The nanobody covers a stretch of helix on its target, a bacterial transposase InsH N-terminal domain-containing protein, along with neighbouring loops and part of the N-terminal segment. Every structure and every change in binding described here is computed, and none is measured.

Target: MRQTINPQMQLGEVDISAITFNPKSRDDIPRLLRGLQHIWITPDLRHRVFQVLENIIPASRHNGRPGMDLWNILVFGTLRLVTNCDYDRLQELANEHGTLRKMLGHGPYCTHTYHIQTLQDNISLFTPEILDQINQVTVDAGHQLVKKKMSRYMAVPIRS

Starting nanobody: EVQLVESGGGLVQPGGSLRLSCAASGFTISKYIMAWFRQAPGKEREFVAESVTAERIGYGASVVGRFTMSRDDSKNTVYLQMNSLRAEDTAVYYCAAYSKGRISGRADYWGQGTLVTVSS

Predicted starting complex, target first:
């Protein structure tokens, strides 16, 4: 039996469970964000996914600064690989896409913006092999985050 | 100084019960998602249970129906009632605290753990 959490679970200024998606959208982004929402609100799945990320992604950058939060890395990394977008496009989405910003915990008055170097430095750590591991965790839980095995295409993170 | 101190571990027979406690000091658990994890020798740490509030509690698939987590914010303590124990439940059990409203995915605080051994 799947455990679910009350829909009032907060992330920053946003109740992730309350985010709605256009059911008539033909775009990949709403479908992907809905899958990520399911991970967030399912505690057993969320912790299994975060354990994959913790084992691979360091808590601190080389310069000692705190790295990007694991949830943000998951959301951005999955989005970049699934939609095959470059970092210029990812930055535009991160700063202008309303529903993506909600998924990242930014309320309607939040002025935070993402700089391209920050995205490159953190999101390049999220490889196709990592996404395949996360997708396997979600498939084992009865959900499929992505349709294709990403590492089969020999994708390599782009640093610039 | 922040501390999470687990207690209540020990040796118990299969089918038995045990109750773990985790007492927090230096912070107020009401602002945190409190969680239990366990780690058996040679294995990765496994999610056991989490409490967002006293009423919003989730469990790992391997323990659902057998373990019950609770929290008492007035005592700054969380509990794990473990029933129908099996040899596979043998592990060091850890308490962890995650700040509510953050995306980090990493716990802010960890306890040092308490050993539970299920053996005839």
């Amino acid at each position: 039996m799947r455990q679910t959490i009350n829909p009032q679970m907060q992330l920053g200024e946003v109740d992730i469970s309350a985010i709605t998606f256009n059911p008539k959208s033909r775009d990949d982004i709403p479908r992907l964000l809905r899958g990520l929402q399911h991970i967030w609100i399912t505690p057993d799945l969320r912790h299994r996914v975060f354990q994959v990320l913790e084992n691979i992604i360091p808590a601190s950058r080389h310069n000692g600064r705190p790295g990007m939060d694991l949830w943000n890395i998951l959301v951005f990394g999955t989005l970049r690989l699934v939609t095959n977008c470059d970092y210029d496009r990812l930055q535009e989405l991160a700063n202008e896409h309303g529903t993506l910003r909600k998924m990242l915990g930014h309320g309607p008055y939040c002025t935070h913006t993402y700089h391209i170097q920050t995205l490159q430095d953190n999101i390049s750590l999220f490889t196709p092999e990592i996404l395949d591991q996360i997708n396997q965790v979600t498939v084992d839980a009865g959900h499929q985050l992505v349709k294709k095995k990403m590492s089969r295409y020999m994708a390599v993170p782009i640093r610039s | 100084e922040v501390q999470l101190v687990e207690s209540g571990g020990g040796l118990v027979q299969p089918g038995g019960s045990l109750r773990l406690s985790c007492a927090a000091s230096g912070f107020t658990i009401s602002k945190y998602i409190m969680a239990w994890f366990r780690q058996a020798p040679g294995k990765e740490r496994e999610f056991v249970a989490e409490s967002v509030t006293a009423e919003r509690i989730g469990y790992g698939a391997s323990v659902v129906g057998r373990f019950t987590m609770s929290r008492d914010d007035s005592k700054n303590t969380v509990y794990l009632q473990m029933n129908s124990l099996r040899a596979e439940d043998t592990a060091v059990y850890y308490c962890a605290a995650y700040s509510k409203g953050r995306i980090s995915g990493r716990a802010d605080y960890w306890g040092q753990g308490t050993l539970v051994t299920v053996s005839s």

Numbering runs sequentially along each chain, without an antibody scheme. The binder's framework residues Phe37, Glu44, Arg45 and Phe47 meet the target helix around His47 and Gln51. CDR2 touches the same helix, while CDR3 reaches target Glu54, Leu70 and Trp71. This design is the first baseline, and mutations are carried forward only when a mutant replaces it.

The Ile33Val + Tyr59Glu + Gly105Asn mutant is predicted to perform far worse than the baseline. Binder position 33 has no steady contact either way, and Glu59 gives up the tyrosine's faint touch on target Gln3 and Asp44. In CDR3, Asn105 hydrogen-bonds to the backbone of target Leu70 and Trp71, but neighbouring Ser104 loses its backbone bond to Leu70. The larger residue may disturb the loop, though the three mutations cannot be separated.

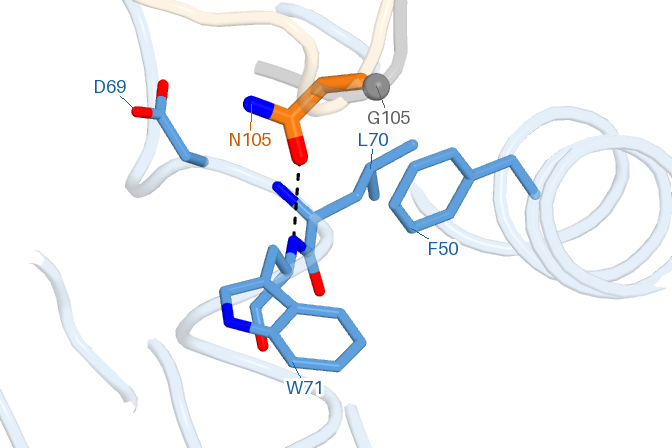
Gly105Asn beside target Phe50, Asp69, Leu70 and Trp71, with the old side chain gray, the new one orange and target residues blue. Each close-up shows one of several predicted models, with close polar atoms joined by dashes; the discussion ignores those that don't recur across predictions.

With Glu55Gly + Gly101Arg + Arg106Tyr, the modelled complex weakens. Binder position 55 stays without a steady contact, and Arg101 keeps the backbone bond to target Gly12. Tyr106 preserves the arginine's contacts with target Glu54, Ile57, Pro58, Ala59 and Leu70, and binder Arg102 gains a salt bridge to target Asp69. The contacts do not explain the loss, although removing a positive charge beside Glu54 could contribute.

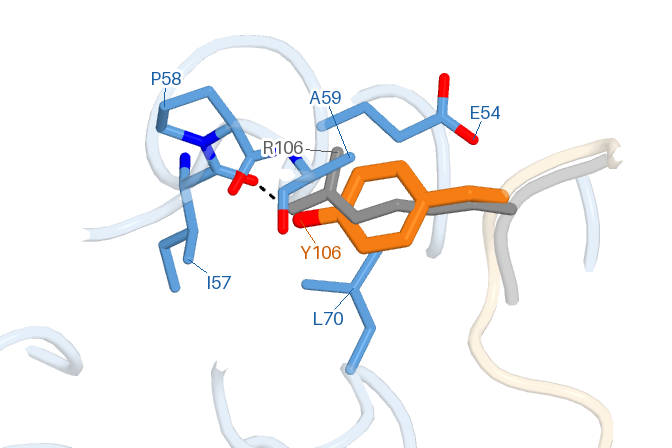
Arg106Tyr with target Glu54, Ile57, Pro58, Ala59 and Leu70.

Introduced alone, Arg106Lys is a large setback for predicted binding. Lysine still lies against target Glu54 and Leu70, but loses the contact with Ala59 and the hydrogen bonds to the backbone of Ile57 and Pro58. Binder Ser104 also lets go of Leu70. Charge is evidently not enough: arginine's broad guanidinium group probably bridges backbone carbonyls that lysine's amine cannot.

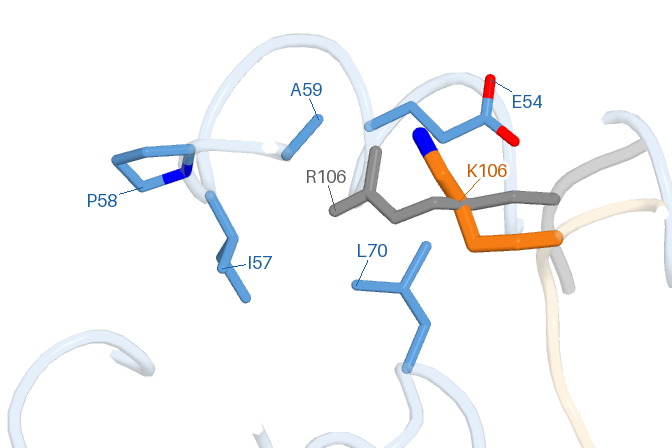
Arg106Lys with target Glu54, Ile57, Pro58, Ala59 and Leu70.

In this binder, Gly58Ala + Gly101Ala + Ile103Leu boosts predicted binding, and the mutant becomes the baseline. Ala58 in CDR2 rests against target Pro43, whereas glycine only grazed Gln3. Ala101 loses the backbone bond to target Gly12 and keeps just faint contacts. Leu103 sits against target Trp40 and Trp71, where isoleucine met Leu11, Asp69 and Trp71, and binder Arg102 forms a salt bridge with Asp69. Better nonpolar packing is a plausible cause, but no single mutation can take the credit.

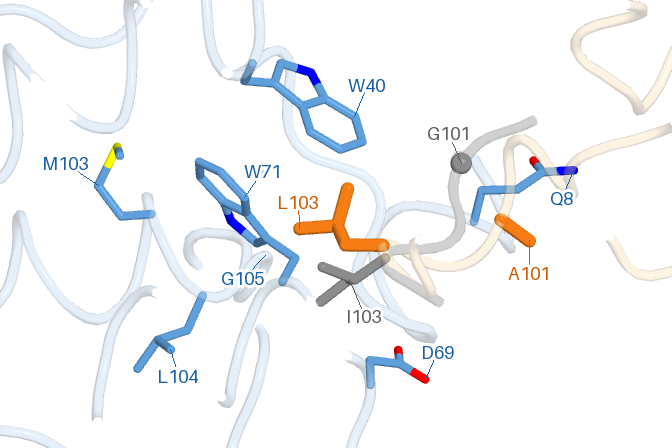
Ile103Leu and Gly101Ala near target Gln8, Trp40, Asp69, Trp71 and Leu104.

The Gly105Pro mutant is expected to bind less well than the baseline. Proline presses against target Phe50 and Leu70, which glycine only brushed, and the pose shifts. Binder Leu103 picks up target Met9 and Gln10, while the Arg102 salt bridge and the Ser104 bond to Leu70 disappear. Both replacements of Gly105 coincide with losing that bond, suggesting that the loop needs glycine's small size or backbone freedom.

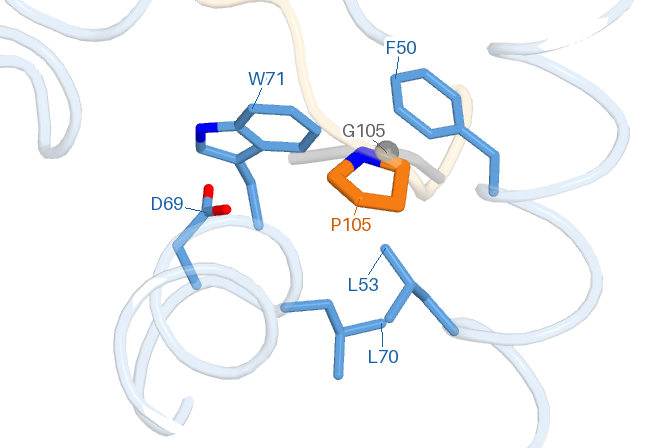
Gly105Pro with target Phe50, Leu53, Asp69, Leu70 and Trp71.

Owing to Ser104Asn, the complex is predicted to weaken. Asparagine keeps the backbone bond to target Leu70 and adds contact with Asp69. No lost contact accounts for the result.

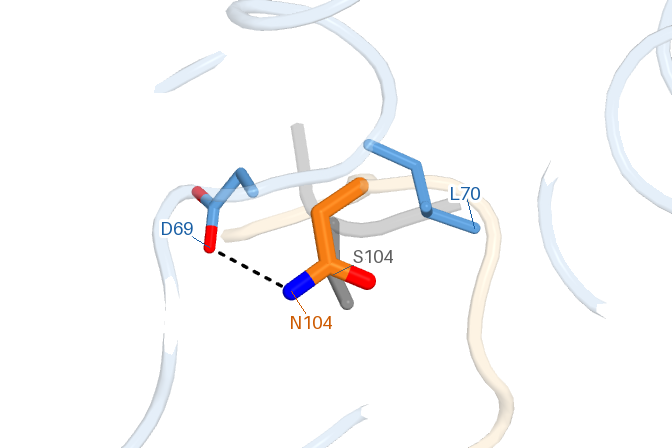
Ser104Asn beside target Asp69 and Leu70.

Ser104Met is a setback for computed binding. Methionine likewise holds the Leu70 bond and leans on target Asp69, but binder Arg102 loses its salt bridge to that aspartate. Since a polar and a nonpolar replacement both fare worse, size may matter more than polarity here.

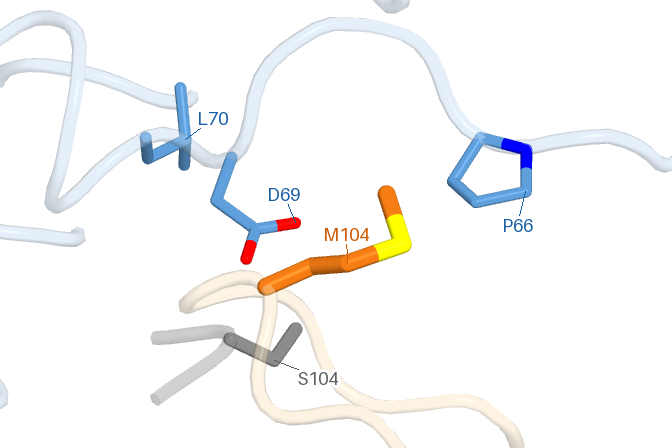
Ser104Met beside target Pro66, Asp69 and Leu70.

Ala58Trp reduces predicted binding. The indole meets target Pro43, as alanine does, and gains no new partner, while framework Arg45 loses its backbone hydrogen bond to target Gln51. The bulk may nudge the binder out of register along the helix.

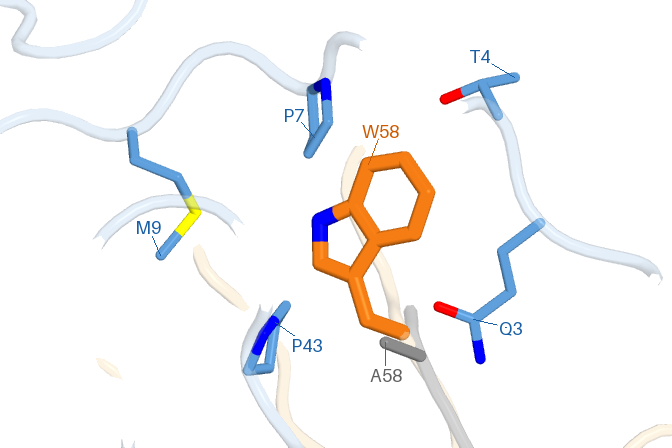
Ala58Trp with target Gln3, Thr4, Pro7, Met9 and Pro43.

The Tyr98Leu mutant performs worse than the baseline in the model. The CDR3 tyrosine lies against target His47, which leucine hardly reaches. Binder Ala61 and Leu103 gain contacts with target Asp44 and Asp69, respectively, but the Arg45 backbone bond to Gln51, the Glu50 contact with Pro43 and the Arg102 salt bridge are lost. The aromatic ring probably helps seat the binder on the helix.

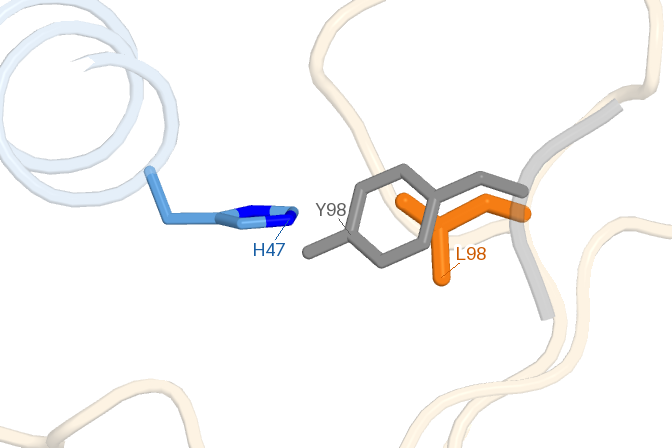
Tyr98Leu beside target His47.

With Glu50His + Ala58Arg + Leu103Val, the predicted complex weakens sharply. The binder can no longer be placed reliably, so the new contacts are unknown. In the baseline, Glu50 pairs with target Arg46 and hydrogen-bonds to His47, Ala58 touches Pro43, and Leu103 meets the two tryptophans. Changing any of these could be responsible.

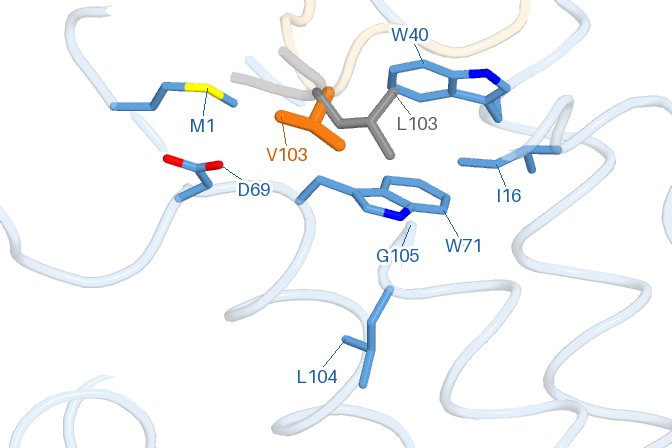
Leu103Val near target Ile16, Trp40, Asp69, Trp71 and Leu104.

Ala101Arg is an improvement for predicted binding and joins the baseline. Alanine only skims target Gln8, Leu11 and Gly12, whereas the long arginine side chain lies along Gln10. Binder Ile33 gains contact with target Pro7, and binder Val52 and Arg56 with target Ile5, suggesting a closer hold on the N-terminal segment. The Arg102 salt bridge is lost, so it appears dispensable. Arg101 also appeared in an earlier, weaker triple mutant, where the other mutations or the different background may have masked its benefit.

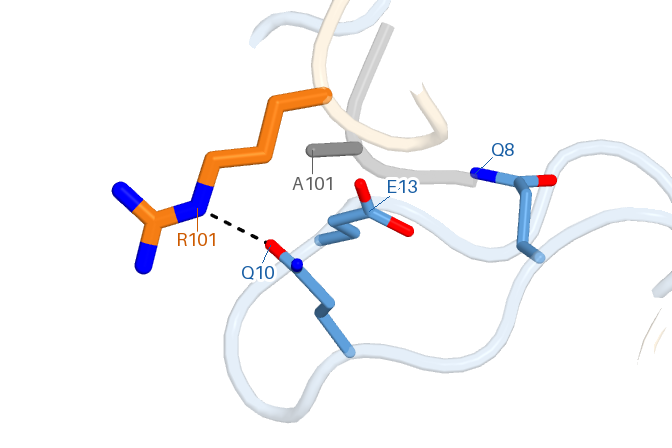
Ala101Arg with target Gln8, Gln10 and Glu13.

Val52Ile lowers predicted binding. This CDR2 valine nestles against target Ile5, Pro7 and Met9, but isoleucine makes no steady contact. The pose shifts, and binder Ile33, Arg56 and Ala58 lose their hold on target Pro7 or Ile5. One extra carbon seems to be more than this spot accommodates.

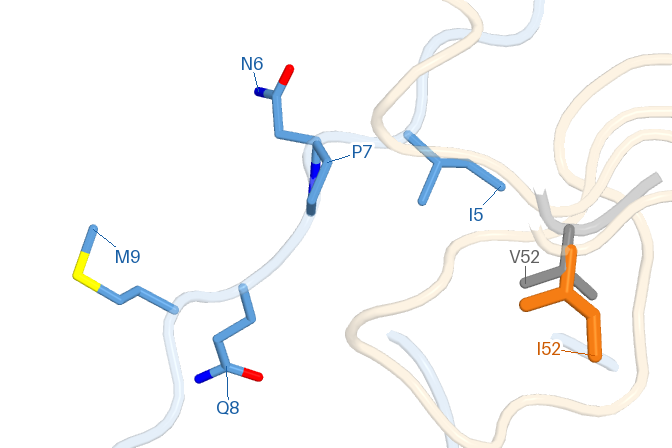
Val52Ile with target Ile5, Asn6, Pro7, Gln8 and Met9.

The Glu50Leu mutant is predicted to perform far worse than the baseline, and its position on the target becomes uncertain. Leucine can make neither the salt bridge to target Arg46 nor the hydrogen bond to His47. This single mutation points to Glu50 as a polar anchor, consistent with the earlier mutant containing Glu50His.

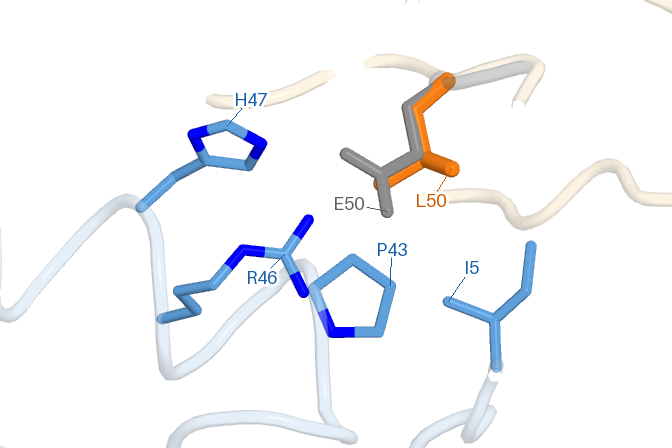
Glu50Leu, laid onto the baseline's pose, with target Ile5, Pro43, Arg46 and His47.

Owing to Ser104Trp, the modelled complex weakens greatly. Tryptophan keeps the backbone bond to target Leu70, adds one to Trp71 and contacts Asp69. Elsewhere, binder Arg56 gains target Pro7, but binder Ile33 loses it and Val52 loses both Ile5 and Pro7. As with asparagine and methionine, added bulk beside Asp69 seems unwelcome despite the extra local contact.

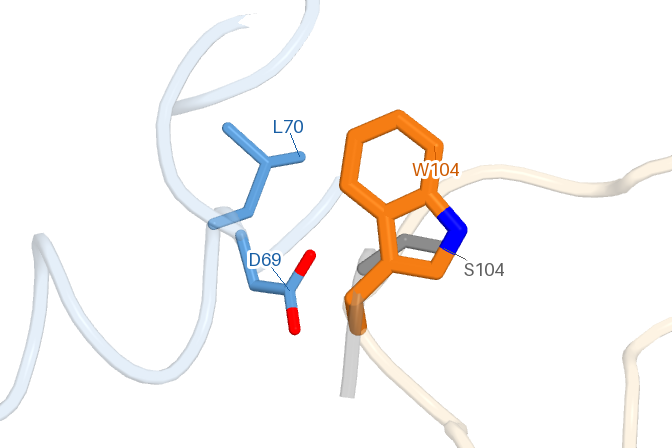
Ser104Trp beside target Asp69 and Leu70.

Tyr98His is a large setback for predicted binding. The smaller ring only grazes target His47, and binder Leu103 loses contact with target Asp69. Neither leucine nor histidine reproduces tyrosine's packing, which suggests that the reach of its larger ring matters.

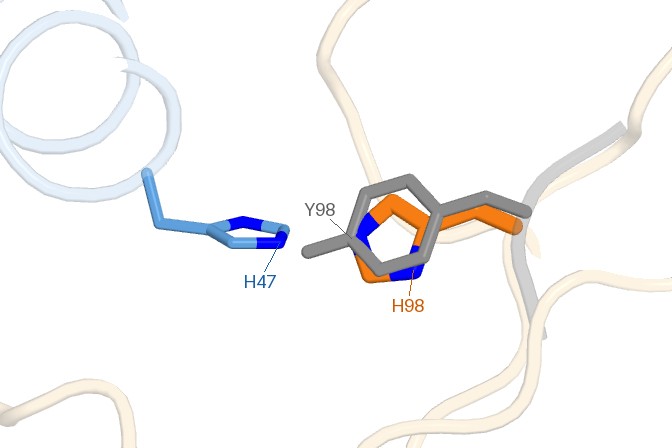
Tyr98His beside target His47.

The best design is the Ala101Arg mutant, predicted to bind better than the start and modelled with a confident interface. Relative to the starting nanobody, it carries Gly58Ala + Gly101Arg + Ile103Leu.

Final nanobody: EVQLVESGGGLVQPGGSLRLSCAASGFTISKYIMAWFRQAPGKEREFVAESVTAERIAYGASVVGRFTMSRDDSKNTVYLQMNSLRAEDTAVYYCAAYSKRRLSGRADYWGQGTLVTVSS

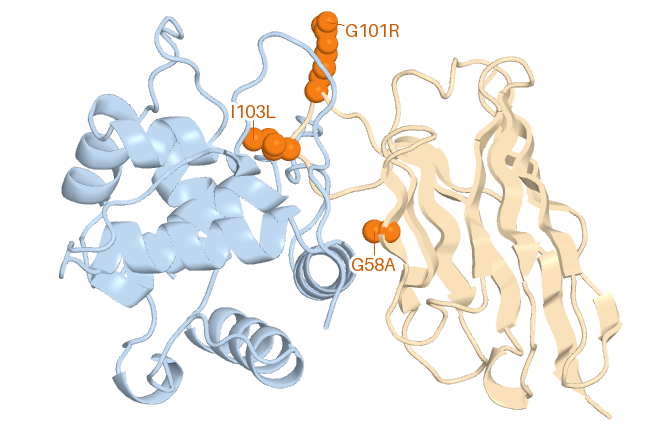
The whole final complex, with the target pale blue, the binder pale orange and the side chains that differ from the start as orange spheres.

On the target helix, the predictions favor an acidic Glu50 facing target Arg46 and His47, and the large aromatic Tyr98 against His47. Binder Phe37, Glu44, Arg45 and Phe47 also line this helix, but remain untested. Against the target's N-terminal segment, they favor a compact Val52, a small Ala58 and a long Arg101. In the rest of CDR3, they favor Arg106 for its bonds to the backbone of target Ile57 and Pro58, and a small Ser104 and Gly105 beside target Leu70. A nonpolar Leu103 appears to suit target Trp40 and Trp71, though it is never tested alone. The changes to avoid are removing the acid at binder position 50, shrinking the ring at 98, substituting lysine at 106, and adding bulk to the final residues at 52, 58, 104 or 105, even when that bulk creates new local contacts.